Substitutions in a nanobody against emfourin

A glutamate on one strand of emfourin, the protealysin inhibitor from Demequina, lies against the CDR2 backbone of the starting nanobody. Around it, the target's sheet presents small side chains interspersed with charged ones. All structures and outcomes described here come from computational prediction and assessment of the interface, not from measurement.

Target sequence: MIIALEVSGGFVAAPGLAESHRLDTGTLEPALAREVEAIVGGVDAFALPPQVGESRPGGADRFTYALTFRDDDRVHAVELTDPIADPSLARLVEIVRAGPRGA

Starting nanobody: QVQLQESGGGLVQPGGSLRLSCAASGSIFRIYAMGWYRQAPGKQREQVATIYLRGMKEYADSVKGRFTISRDNAKNTVYLQMNSLKPEDTAVYYCNAVVSDPDNDVVDSWGQGTQVTVSS

The predicted pose of the binder on its target:
Amino acid sequence: MIIALEVSGGFVAAPGLAESHRLDTGTLEPALAREVEAIVGGVDAFALPPQVGESRPGGADRFTYALTFRDDDRVHAVELTDPIADPSLARLVEIVRAGPRGA
Amino acid sequence: QVQLQESGGGLVQPGGSLRLSCAASGSIFRIYAMGWYRQAPGKQREQVATIYLRGMKEYADSVKGRFTISRDNAKNTVYLQMNSLKPEDTAVYYCNAVVSDPDNDVVDSWGQGTQVTVSS
């Protein structure tokens, strides 16, 4: 499973504050891969609404998270806004952010 | 409904260049990802390049340094610049997009494909 994460927002749109990360569960440590897969299944990630959390006009001081999930036969995308209310989704974002930076 | 239109395929000599274009049209709320996959005869479809909602780019290892993906958000169009083409790049190239429609359904949309042939 491929999970792509793009992070943006906050007070200043400095070039170094935007983040992107990519996670491939096929290359993770087995225990971490099982945790990620359990989160994805437990939150039913492929059935989440495309926007989760409160979207506020003029809320430029909040971080936003764009997640894209791709499995062999499925694709889905979800946008999240801080604070992430679901602890499992918050943990998933934390795991992906700790991984390799994308381009 | 979202439609993807590819263009720019063709026959080229080894070492040559081609530029693919893919334009998305229809009822689009948001484009989360766009890019190309390719399929050679007798092989599985493979990712070539993807550009994500906020500009993250992803490439297959076999094309890194030779292919460049780019996007024009005003036109909902993605481009693939293919340089230093090899016979191994011969395939049908399919545009792919992860999009939502106005009802917020997220769908995996595919173009009809464009043939790229690299042969002397």

Numbering is sequential along each chain and follows no antibody scheme. The glutamate is target E6, hydrogen-bonded to the backbone of nanobody residues 53 to 56. CDR1 lies over target A77 and E79, while CDR3 reaches target P50, R70, V75 and H76. Each variant is made from, and compared with, the best design so far, called the parent. Substitutions are always in the nanobody.

The predicted outcome of R30->K is no real change in binding. In CDR1, arginine rests against target E79 and forms a salt bridge with it. Lysine gives up the packing but keeps the bridge, suggesting that either positive side chain serves here. The parent retains R30.

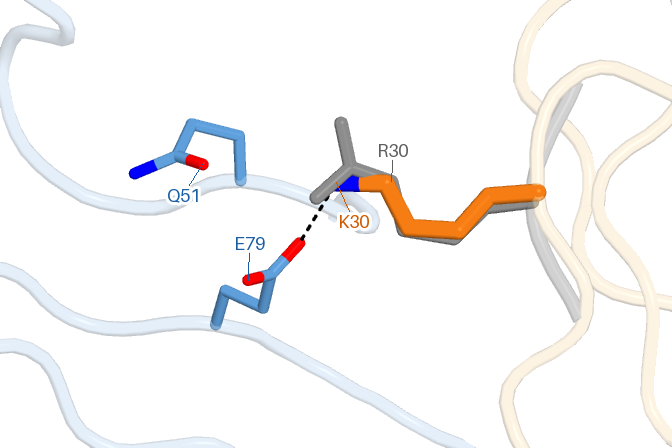
R30->K beside target Q51 and E79, with the old side chain in gray, the new one in orange and target residues in blue. Throughout, dashed lines are the polar contacts of just the one model drawn; a bond that most other predictions lack is treated as absent in the text.

With D108->E in CDR3, predicted binding is enhanced. Both acids form a salt bridge with target R70 and touch target V75. Since the partners are the same, the extra methylene may simply let the carboxylate reach the arginine more comfortably. E108 is carried forward.

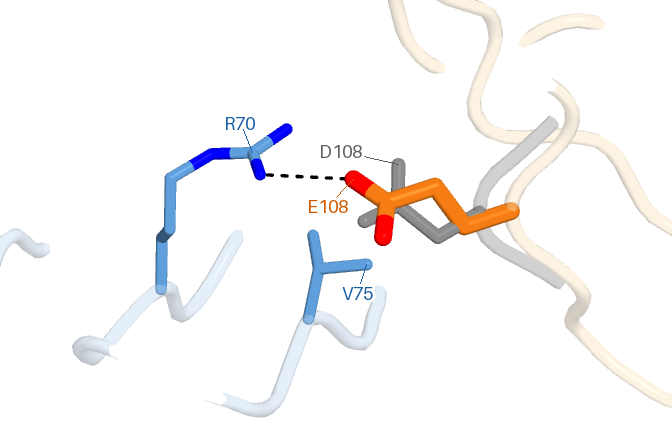
D108->E with target R70 and V75.

The R30->K/Y32->F/R54->Y variant should bind more tightly than the parent. K30 keeps the bridge to target E79 and adds a hydrogen bond to target Q51. F32, also in CDR1, extends the tyrosine's contacts with target A77 and E79 to P50 and V78, a largely nonpolar patch that plausibly suits a ring without a hydroxyl.

In CDR2, Y54 trades arginine's salt bridge to target E79 for a hydrogen bond and keeps a hydrogen bond to target T64. Its ring spreads beyond target E6, T64 and A66 to lie against V7, S8, Y65 and E79. Nanobody Y37, meanwhile, loses its hydrogen bond to target R70. Broader coverage of the sheet may explain the gain, but no single substitution can be credited. All three enter the parent.

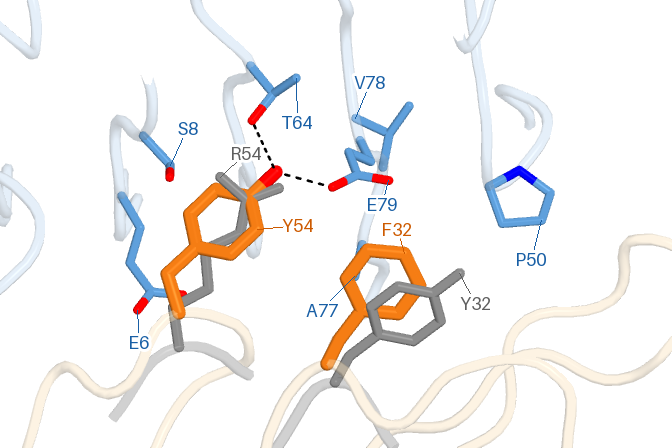
R54->Y and Y32->F among target E6, S8, P50, T64, A77, V78 and E79.

For K57->I, the prediction is essentially unchanged binding. Both side chains at this CDR2 position only graze target A103, so the lysine's charge appears to contribute little. The parent keeps K57.

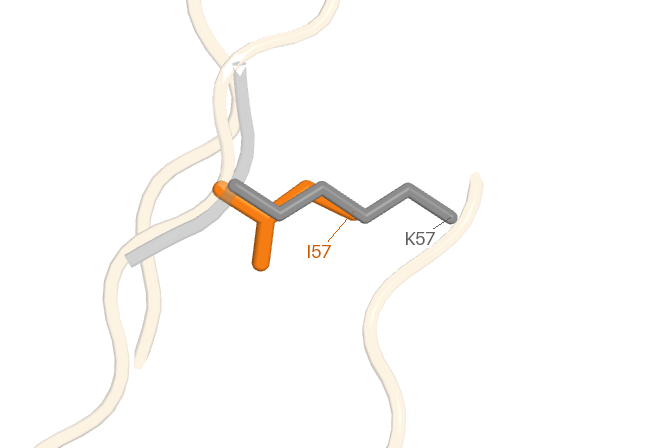
K57->I, with no target residue near enough to be drawn.

With Y52->I, predicted binding is greatly diminished. The CDR2 tyrosine covers target A4, E6 and T68, whereas the variant cannot be placed reliably on the target. A short, branched side chain probably cannot span that surface as a flat ring does. Y52 stays.

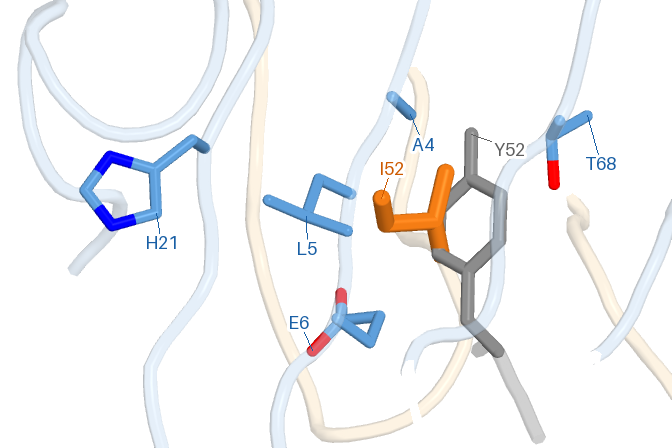
Y52->I with target A4, L5, E6, H21 and T68.

The F32->T variant should bind less tightly than the parent. Of the phenylalanine's partners, target P50, A77, V78 and E79, threonine reaches only A77. Nanobody K30 also loses its hydrogen bond to target Q51. The patch seems to need a large ring, and F32 is retained.

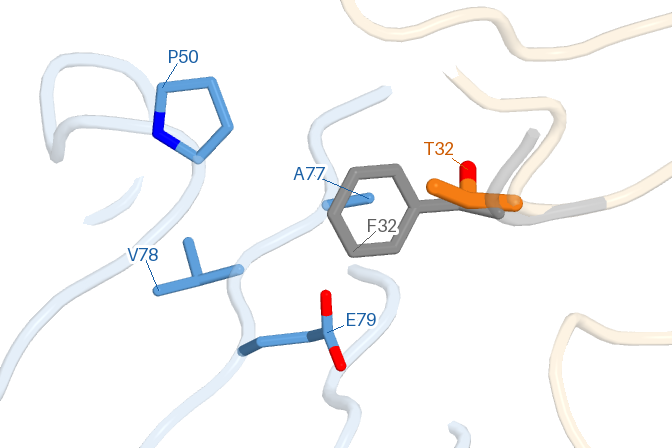
F32->T facing target P50, A77, V78 and E79.

The modelled outcome of K30->S/V98->L/E108->W is a large loss of binding. No dependable binding pose emerges, so the new contacts are unknown. Serine and tryptophan remove the charges that pair with target E79 and R70, and leucine enlarges a CDR3 side chain already touching target V75. Any of these could contribute, and none is kept.

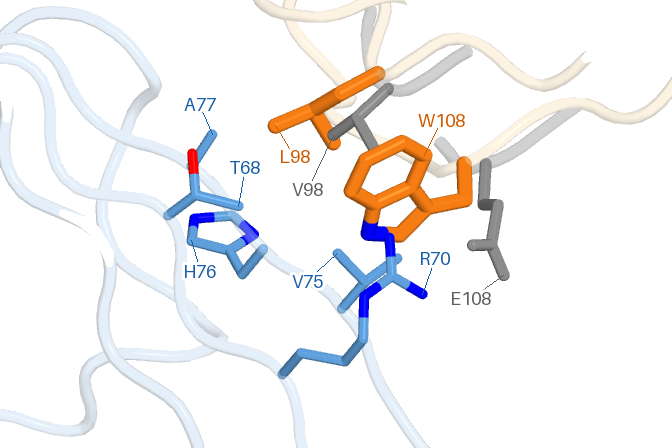
V98->L and E108->W, laid onto the parent's pose, with target T68, R70, V75, H76 and A77.

With G55->K, computed binding is diminished. The backbone hydrogen bond to target E6 survives, but lysine adds no salt bridge, and neighboring nanobody Y54 loses touch with target V7. Glycine allows backbone angles that other residues find costly, which may matter in this CDR2 turn. The parent keeps G55.

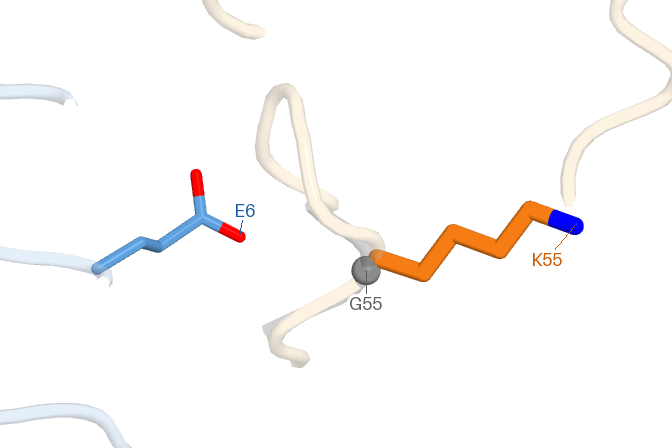
G55->K next to target E6.

The K30->R/Y54->R/E108->D variant should bind far less tightly than the parent. These substitutions restore starting residues. R30 bridges to target E79 but misses Q51. R54 regains its polar bonds to target S8 and E79 while giving up most of the ring's packing, and D108 touches target V75 without bridging to R70. The result fits a preference for Y54 and E108, although it does not separate their effects. The parent is unchanged.

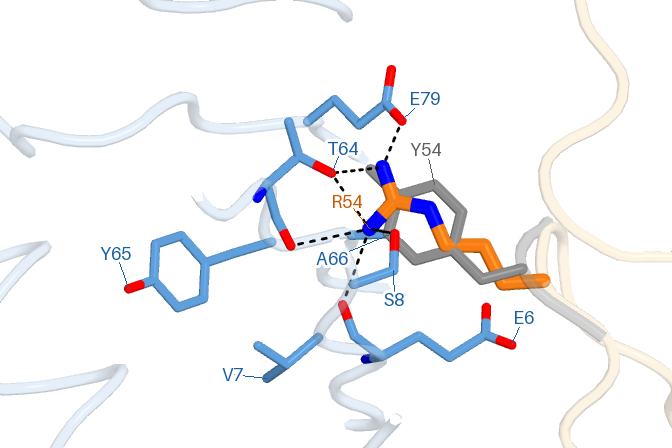
Y54->R with target E6, V7, S8, T64, Y65, A66 and E79.

The expected outcome of K57->F is binding much like the parent's. The ring merely brushes target A103, as lysine and isoleucine do, so this position seems to offer little surface to bury. K57 remains.

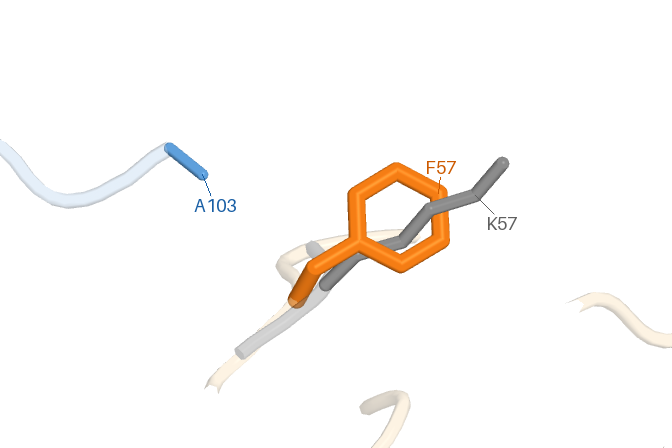
K57->F near target A103.

With A33->L in CDR1, predicted binding improves. Alanine has no consistent contact with the target, while leucine just reaches target T68 and R70. It may fill space at the interface or steady the neighboring loops, though such faint contacts do not fully explain the gain. L33 is carried forward.

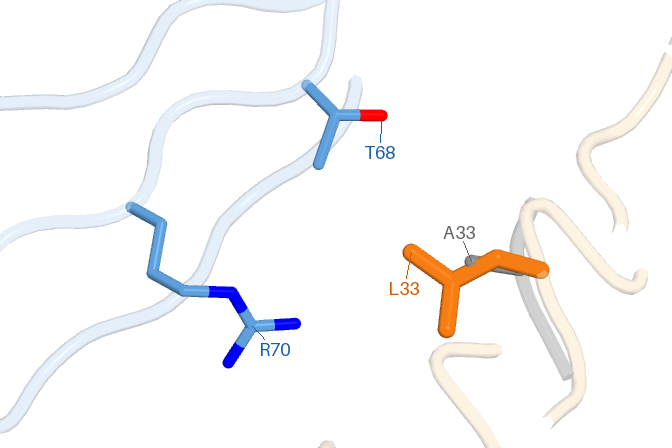
A33->L with target T68 and R70.

The Y52->R/L53->F/E58->S variant should bind much more weakly than the parent. Its position on the target is too uncertain to read contacts from. These CDR2 substitutions remove the ring over target A4, E6 and T68, enlarge the residue beside target A66, and take away the acid that pairs with target R22. The loss agrees with Y52->I but cannot be assigned to position 52 alone. The parent stands.

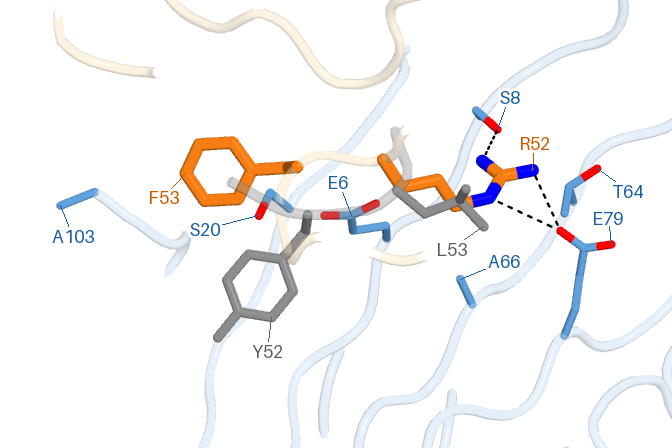
Y52->R and L53->F with target E6, S8, S20, T64, A66, E79 and A103.

The predicted outcome of L33->E/Y54->K/G55->H is a steep drop in binding. E33 forms a salt bridge with target R70, K54 forms one with target E79, and H55 reaches target E6, A18 and the backbone of E19. However, K54 covers much less of the sheet than tyrosine, and nanobody Y52 loses contact with target A4 and T68. The new polar bonds apparently cannot repay the lost packing, and the variant is dropped.

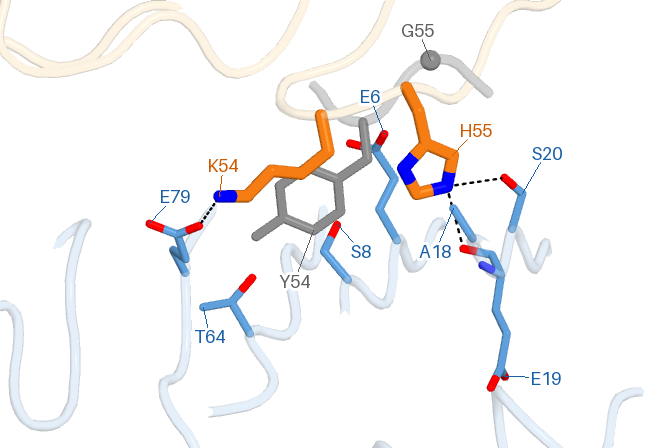
Y54->K and G55->H among target E6, S8, A18, E19, S20, T64 and E79.

With L53->F alone, modelled binding is weakened. Phenylalanine keeps the backbone bond to target E6 and the contact with A66, and also reaches E79. Yet nanobody Y52 no longer lies against target E6, nor Y54 against target V7. The larger residue may be nudging both tyrosines out of place, and L53 stays.

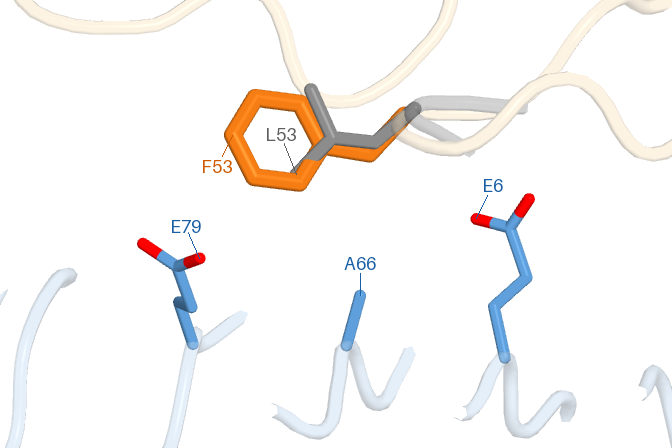
L53->F with target E6, A66 and E79.

The G55->R/S100->A/V106->A variant should bind far less tightly than the parent. R55 makes only the backbone bond to target E6 that glycine already makes. In CDR3, A100 touches target P50 as serine does, while A106 exchanges valine's packing against target P50 and H76 for a backbone hydrogen bond to H76. Losing the glycine, the valine or both could be responsible. None of the substitutions is kept.

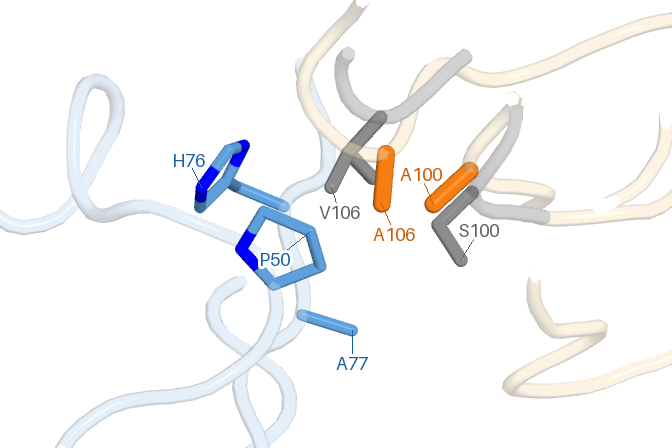
V106->A and S100->A with target P50, H76 and A77.

The computed outcome of F29->S/K57->I/P102->E is a gain in binding. Positions 29 in CDR1 and 102 in CDR3 have no lasting target contact before or after, and I57, neutral on its own earlier, still only skims target A103. Nanobody L53 loses its contact with target A66. The contacts do not explain the gain, though altered loop shape is one possibility. All three are carried forward.

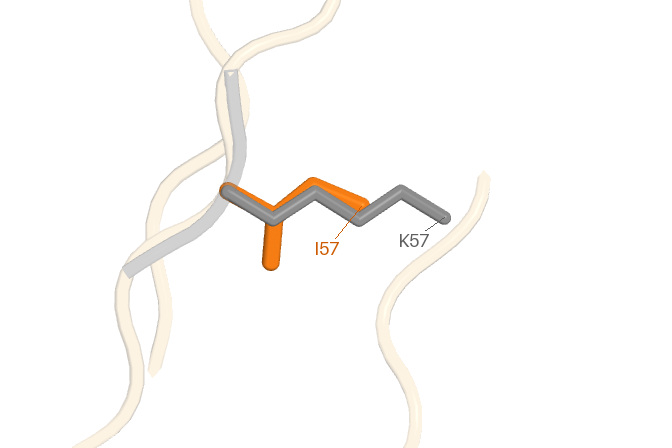
K57->I, with no target residue close enough to show.

This last variant is the best design overall. It differs from the start by F29->S/R30->K/Y32->F/A33->L/R54->Y/K57->I/P102->E/D108->E, and it is predicted to bind far better, with a confidently modelled interface.

Final nanobody: QVQLQESGGGLVQPGGSLRLSCAASGSISKIFLMGWYRQAPGKQREQVATIYLYGMIEYADSVKGRFTISRDNAKNTVYLQMNSLKPEDTAVYYCNAVVSDEDNDVVESWGQGTQVTVSS

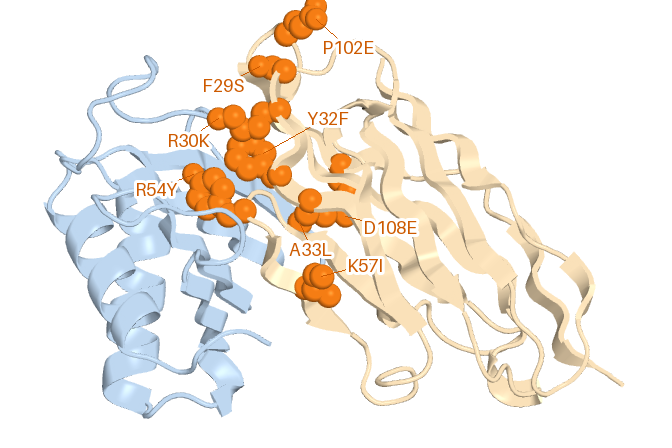
The whole final complex, with the target in pale blue, the nanobody in pale orange and side chains that differ from the start as orange spheres.

Against this target, the predictions favor a CDR2 backbone hydrogen-bonded to target E6, with aromatic rings covering the sheet nearby. The nanobody's Y52 lies over target A4 and T68, its Y54 spans target S8, T64 and A66, and its F32 covers target P50, A77 and V78. Leucine is preferred to phenylalanine at nanobody position 53 and to alanine at 33, and glycine is preferred at 55.

Around this core, the favored design pairs a positive residue at 30 with target E79, and glutamates at 108 and 58 with target R70 and R22. Its valines at 98 and 106 supply nonpolar contact with target V75, P50 and H76, although positions 58, 98 and 106 are never varied alone. Position 57 tolerates varied side chains. The predictions argue against shrinking the rings, crowding the CDR2 turn, or giving up broad packing for extra salt bridges.